# Editing a minibinder against a mycobacterial-order methyltransferase domain

A tryptophan on a loop, beside a proline and near a phenylalanine, marks the binding site of this methyltransferase domain-containing protein from Mycobacteriales. The binder has 68 residues and three helices. All structures and outcomes here are computed rather than measured, with each verdict resting on a predicted interface.

Target: MSRLPDEYFDAMYRDARDPWSFEERWYEQRKRALTLAALPYPRFATAFEPGCSIGVLTADLLTRCDRVVATDIAQAALDSAAQRLGPAVTDGRVDLLPRSLDEPWPDETFDLIVLSEVGYYLDAAALEHAAAQAAEHLAPGGVVLAVHWRHSVEDYPLTGDAVHEILANRPDWVCTGRYRDRDVIVETFERPPALSVAERGGLTERPGRPSPDRVRRS

Starting binder: SKEEEQKKLFKIAFKLYKKYGGKLENFEKIRKELIEYSKEPEFKGISKIYLLRVIHDLHKGLYFESQQ

Predicted starting complex, target first:
């Protein structure tokens, strides 16, 4: 009686909850922490997050972003995201839009674009098209952050590694940071000239003049 | 509606996950059954991207269970 399948599934659909408890798994928590740590600026004005699902990463992004435009193809996921994000949605800090990654992007620019766990659903041509949209919608000084599961699934058009190879080979930007382990790859891409965090902070040696600025930064 | 079709397919994926005890060794069998369900006329509005996302979540869920 306490485990009736239909009653359980009815509650799940109404709530659009996380039935596999991905939010609570250490892997997912660690991946989100790595994702945020990879960001090379402390704050962003407007981020674009296609494939936001139930809004767990979206909530984390709001600690580093003034505004997030988040999309997903699953309305039940967006309904759950709206509930999770609460005042951020009603205050206009988050826009939740029903949209697929391979559709035209919202008509604005973003100083952060987050491609998290969405690229391997596209074939190479569709991913190149989405990357071209990213380059078109990326504000000056903007960052593209890509995060993908590395284990292969036979039906995926691409592997996570293949997604990152395609992104890294684009002429629009250069890879400015990378974390990789057995399970996940995290990369940032920025248009040249792209100074590192340490270079922007004056921590690196200047050509021909190792100055006190390098040792007395901040 | 597309939303109703999406919910039904997701529900089937979760039922299959539970039917096979959440075991990674059964992923191929579950995936094939889910794909066959997705071919039914009531799922004609389901995009390939959504189907692959459901397969991804299924695989990841099974993988996490295998690590416990």
């Amino acid at each position: 009686m306490s485990r009736l399948p239909d009653e359980y599934f009815d509650a799940m659909y109404r709530d659009a909850r996380d039935p596999w408890s991905f939010e609570e798994r250490w892997y997912e928590q660690r991946k989100r922490a790595l994702t945020l740590a990879a960001l090379p600026y402390p704050r962003f004005a407007t981020a674009f997050e296609p494939g936001c699902s139930i809004g767990v990463l979206t909530a984390d992004l709001l600690t580093r972003c003034d505004r997030v435009v988040a999309t997903d193809i699953a309305q039940a996921a967006l309904d759950s995201a709206a509930q999770r994000l609460g005042p951020a949605v009603t205050d206009g800090r988050v826009d939740l839009l029903p949209r697929s990654l391979d559709e035209p992007w919202p008509d604005e620019t973003f100083d952060l674009i987050v491609l998290s766990e969405v690229g391997y659903y596209l074939d190479a041509a569709a991913l190149e098209h989405a990357a071209a949209q990213a380059a078109e919608h990326l504000a000056p000084g903007g960052v593209v952050l890509a995060v993908h599961w590395r284990h292969s699934v036979e039906d995926y058009p691409l592997t996570g590694d293949a997604v990152h190879e395609i992104l890294a080979n684009r002429p629009d930007w250069v890879c400015t940071g990378r974390y990789r382990d057995r399970d996940v790859i995290v990369e940032t891409f920025e248009r040249p000239p792209a100074l590192s965090v340490a270079e922007r902070g004056g921590l690196t040696e200047r050509p021909g003049r190792p100055s006190p600025d390098r040792v007395r930064r901040s | 509606s597309k939303e109703e079709e999406q919910k039904k397919l997701f529900k089937i994926a979760f039922k299959l996950y539970k039917k096979y005890g959440g075991k990674l060794e059964n992923f191929e069998k579950i995936r094939k059954e889910l794909i066959e369900y997705s071919k039914e006329p009531e799922f004609k509005g389901i995009s390939k991207i959504y189907l692959l996302r459901v397969i991804h979540d299924l695989h990841k869920g099974l993988y996490f269970e295998s690590q416990q």

Each round edits the reference, the best binder so far. Edits carry forward only when the design ranks higher.

## Round 1: Phe10Ile

Q: Binder Phe10, in helix 1, rests against target Pro19 and Trp20. What does isoleucine do here?

A: Predicted affinity falls, and no reliable pose emerges. Isoleucine branches close to the backbone, which may suit this helical position poorly.

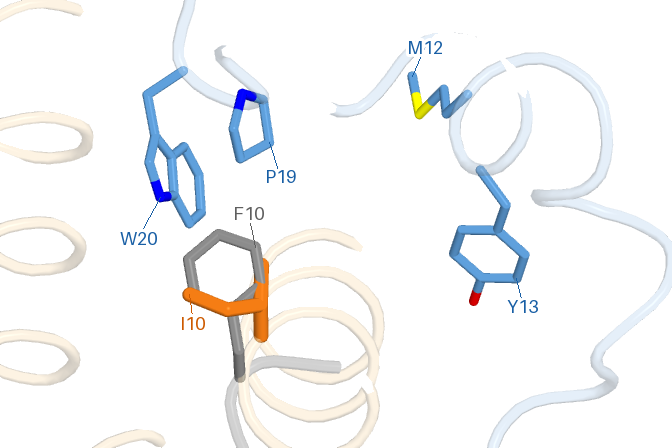
Phe10Ile near target Pro19 and Trp20, with the old side chain gray, the new one orange and target residues blue. Only one of the repeated predictions is pictured each time, with dashes for its possible hydrogen bonds; only those that persist from model to model count as bonds in the text.

## Round 2: Lys7Met

Q: Binder Lys7, in helix 1, grazes target Tyr13 and Ala76. How does methionine compare?

A: The design ranks about the same. Methionine settles against target Tyr13, but that contact apparently adds little.

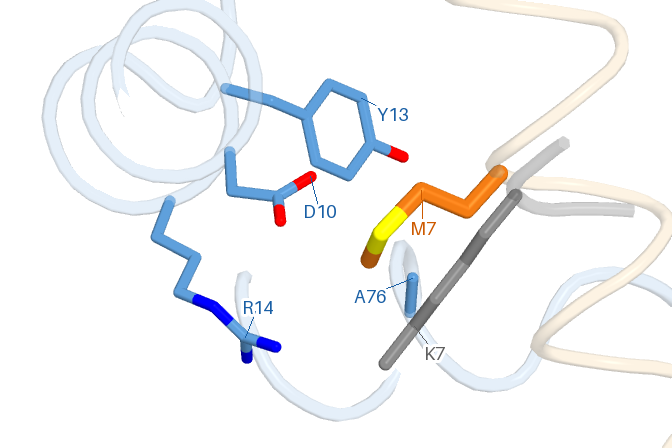
Lys7Met near target Tyr13 and Ala76.

## Round 3: Leu52Lys

Q: Binder Leu52, in helix 3, lies against target Tyr121, Asp155 and Pro157. What happens with lysine?

A: The edit is expected to reduce affinity, and the binder's placement becomes uncertain. Despite the nearby aspartate, the tyrosine and proline rings probably prefer a nonpolar neighbor to a charge.

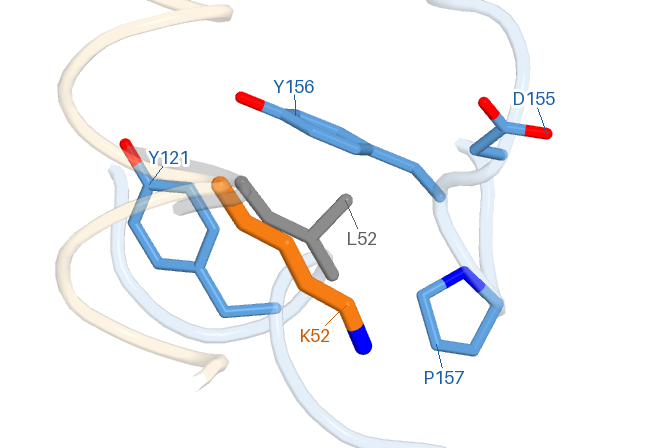
Leu52Lys among target Tyr121, Asp155 and Pro157.

## Round 4: Phe27Leu and Ile49Val

Q: Binder Phe27, in helix 2, meets target Val153, while binder Ile49, in helix 3, meets target Ile73 and Tyr121. What if they become leucine and valine?

A: The pair ranks lower and yields no dependable pose. Both side chains shrink and may lose hydrophobic packing, though neither edit can be singled out.

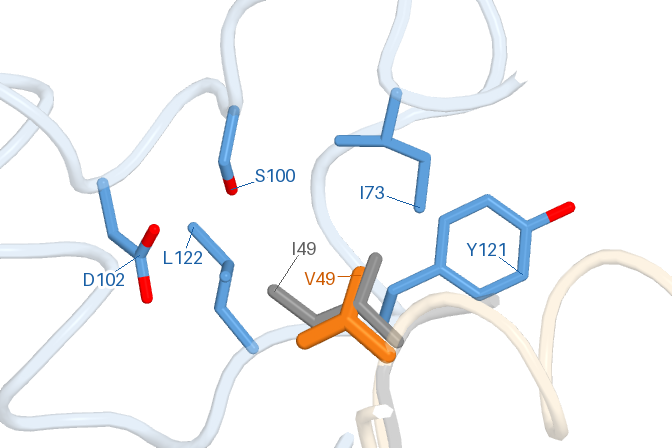
Ile49Val near target Ile73 and Tyr121.

## Round 5: Gly61Ala

Q: Binder Gly61, in helix 3, scarcely reaches target Trp20 and Phe22. What follows from alanine?

A: Predicted affinity rises, and Gly61Ala enters the reference. The new methyl group meets both rings, probably filling a small gap, and alanine also favors a helix more than glycine does. Elsewhere, binder Lys11 gains packing against target Asp10, while binder His59 and Phe64 ease away from target Val153 and Trp149, respectively.

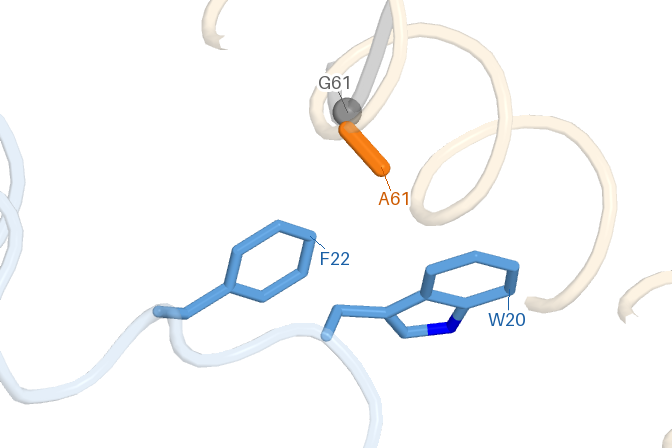
Gly61Ala beside target Trp20 and Phe22.

## Round 6: Phe10Leu

Q: Binder Phe10 now touches target Tyr13, Pro19 and Trp20. How does leucine fare?

A: Predicted affinity holds roughly steady, so the reference keeps phenylalanine. Leucine reaches the same partners, suggesting that a ring is unnecessary and that isoleucine's difficulty lies in its shape.

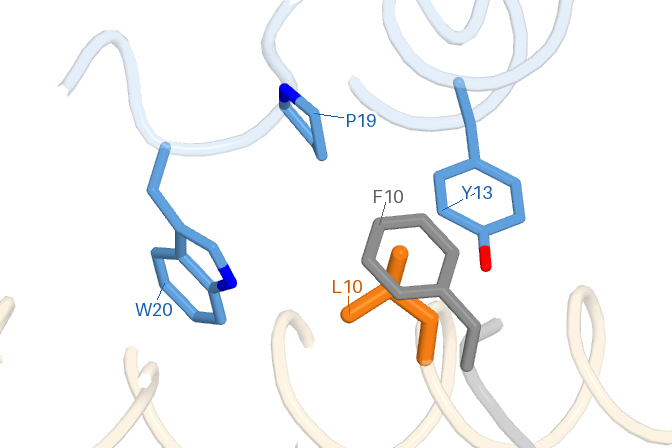
Phe10Leu near target Tyr13, Pro19 and Trp20.

## Round 7: Phe64Ser

Q: Binder Phe64, in helix 3, sits against target Phe22, Arg25, Tyr27 and Glu28. What is the effect of serine?

A: Serine is predicted to diminish binding, with no trustworthy pose. A small polar group probably cannot cover this partly aromatic patch.

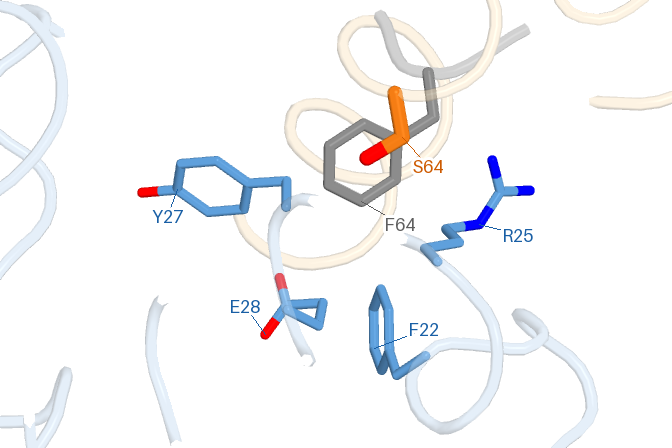
Phe64Ser among target Phe22, Arg25, Tyr27 and Glu28.

## Round 8: Ile55His and Lys60Arg

Q: In helix 3, binder Ile55 brushes target Asp155. Binder Lys60 lies on target Phe22 and forms a salt bridge with target Glu28, close to the target's like-charged Lys31. What do histidine at 55 and arginine at 60 bring?

A: Together they rank lower. Arginine keeps lysine's partners and adds target Trp149, while histidine only skims target Asp155 and Tyr156. Binder Leu58 loses target Trp20, but other contacts form, so the contacts offer no clear explanation.

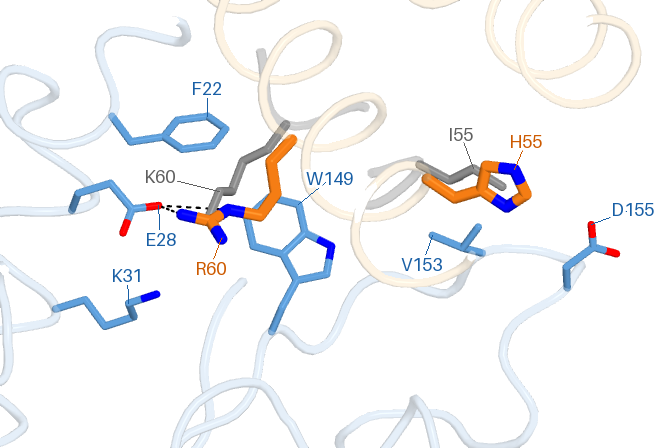
Lys60Arg and Ile55His near target Phe22, Glu28, Trp149 and Asp155.

## Round 9: Glu3Lys and Ile46Lys

Q: Binder Glu3, in helix 1, touches target Gln75 near the target's like-charged Asp79. Binder Ile46, in a loop, has no steady target partner. What if both become lysine?

A: Predicted affinity falls sharply, and the binder cannot be placed with confidence. Any relief of charge repulsion seems outweighed. Losing Ile46 might disturb the binder's own fold, but the edits are not tested separately.

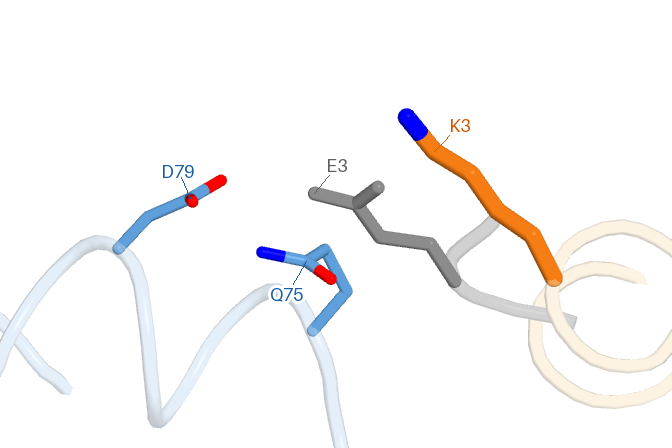
Glu3Lys near target Gln75 and Asp79.

## Round 10: Lys15Leu

Q: Binder Lys15, in helix 1, contacts target Met1, Leu4 and Phe9. Where does leucine rank?

A: It ranks about level with the reference. Leucine retains target Met1 and Leu4 but loses Phe9, suggesting little to gain from a more hydrophobic residue here.

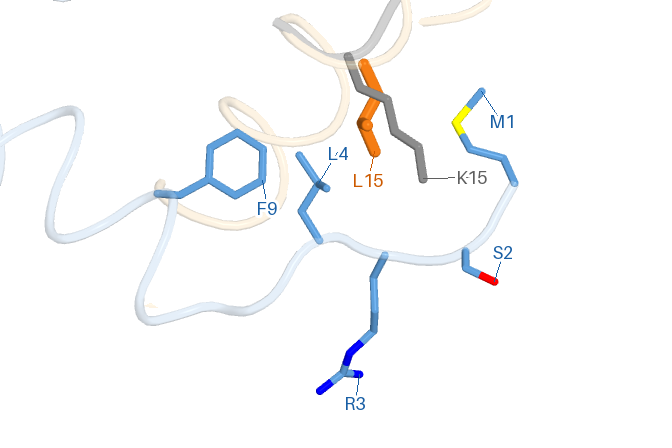
Lys15Leu near target Met1, Leu4 and Phe9.

## Round 11: Phe10Ser and Lys60Gly

Q: Binder Phe10 meets target Tyr13, Pro19 and Trp20, and binder Lys60 engages target Phe22 and Glu28. What comes of serine at 10 and glycine at 60?

A: The combination is expected to reduce affinity greatly, and no convincing pose remains. Lost packing, a lost salt bridge and a more flexible helix could all contribute.

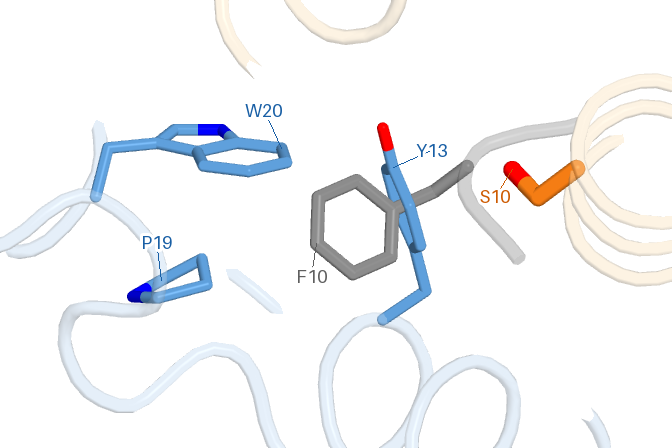
Phe10Ser near target Tyr13, Pro19 and Trp20.

## Round 12: Tyr37Val

Q: Binder Tyr37, in helix 2, makes no consistent target contact. What does valine change?

A: Predicted affinity is essentially unchanged. Valine also finds no steady partner, as fits a position outside the interface.

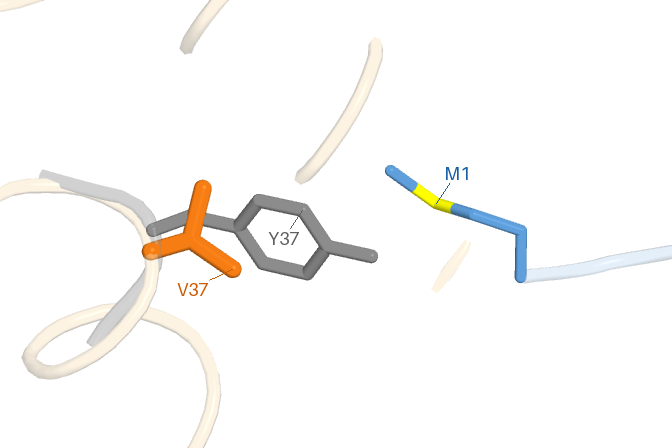
Tyr37Val shown with target Met1.

## Round 13: His59Gln

Q: Binder His59, in helix 3, lightly touches target Val153. How does glutamine perform?

A: The edit is predicted to diminish binding. Glutamine only grazes target Ser152 and Val153. These faint contacts explain little, although a ring may fit here better than a flexible amide.

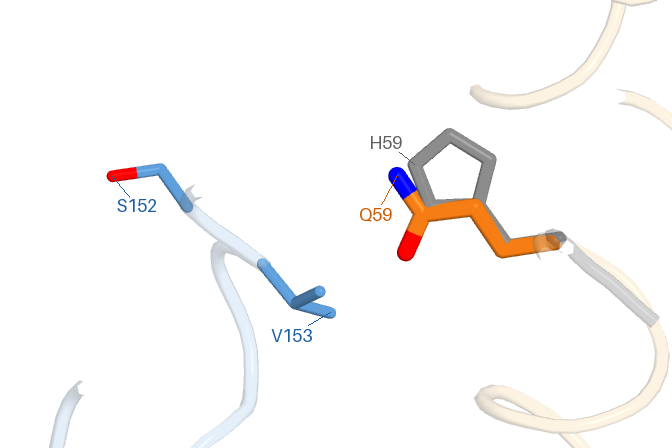
His59Gln beside target Ser152 and Val153.

## Round 14: Phe64Leu

Q: Binder Phe64 contacts target Phe22, Arg25, Tyr27 and Glu28. What happens with leucine?

A: Leucine is expected to enhance affinity, and it joins Ala61 in the reference. It keeps target Phe22, Arg25 and Tyr27 and trades Glu28 for Trp149. Binder Phe27 and His59 also settle against target Val153, and binder Tyr63 against target His151. Given the serine result, this position seems to need hydrophobic bulk, with leucine perhaps letting the helix seat better than phenylalanine does.

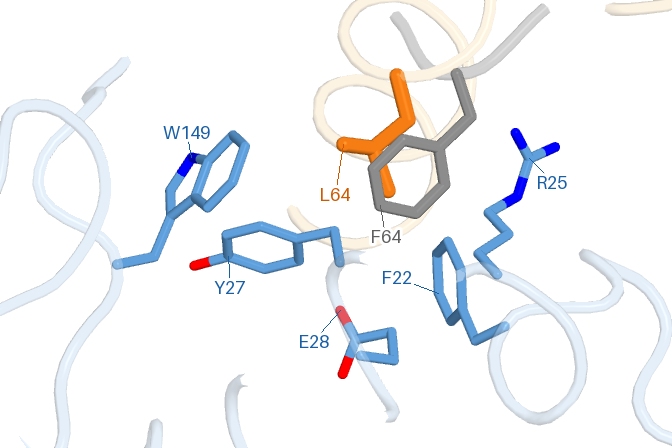
Phe64Leu among target Phe22, Arg25, Tyr27 and Trp149.

## Round 15: Phe10Lys and His59Phe

Q: Binder Phe10 touches target Tyr13, Pro19 and Trp20, while binder His59 now rests on target Val153. What do lysine at 10 and phenylalanine at 59 do?

A: The pair is predicted to boost binding, and both edits enter the reference. Binder Lys10 keeps only target Pro19, while binder Phe59 spans target Trp149, His151 and Val153. Binder Phe14 also gains target Pro19. Broader packing at 59 may outweigh the losses at 10, but neither edit is tested alone.

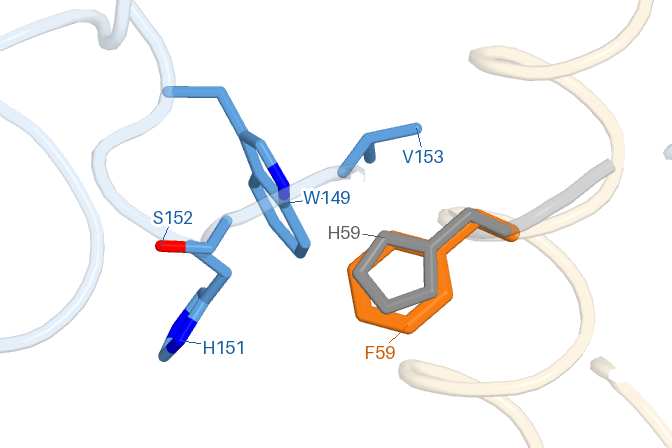
His59Phe near target Trp149, His151 and Val153.

## The design with Phe10Lys, His59Phe, Gly61Ala and Phe64Leu

The best design carries these four edits, ranks far higher than the start and has a confidently predicted interface.

Final binder: SKEEEQKKLKKIAFKLYKKYGGKLENFEKIRKELIEYSKEPEFKGISKIYLLRVIHDLFKALYLESQQ

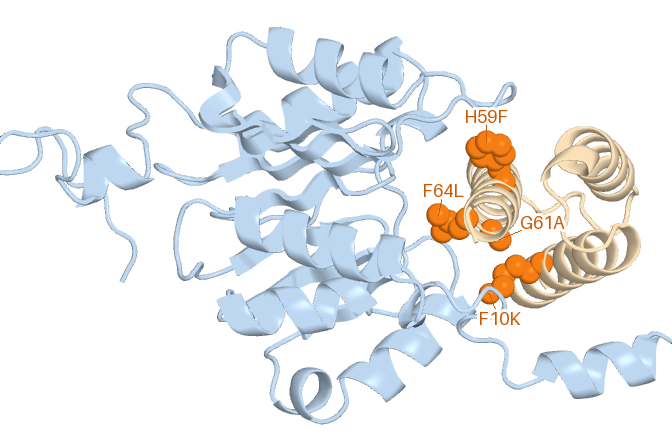
The final complex, with the target pale blue, the binder pale orange and the side chains that differ from the start as orange spheres.

## What this target wants

The predictions favor an interface carried mainly by binder helix 3. They prefer alanine to glycine at 61, against target Trp20 and Phe22, and leucine at 64, among target Phe22, Tyr27 and Trp149. Phenylalanine at 59 is favored at least when paired with lysine at 10. Position 52 prefers leucine to lysine, while the evidence for keeping binder Phe27, Ile49 and the salt-bridging Lys60 comes only from paired edits.

Several polar contacts persist in the models but go untested. Binder His56 hydrogen-bonds to target Tyr120 and Tyr156. Salt bridges link binder Arg53 to target Asp72, binder Arg31 to target Glu154 and Asp155, and binder Glu65 to target Arg25.

In the binder, the predictions argue against isoleucine at 10, lysine at 52, glutamine at 59, serine at 64, and Ile55His with Lys60Arg. They most strongly disfavor Phe10Ser with Lys60Gly, and Glu3Lys with Ile46Lys.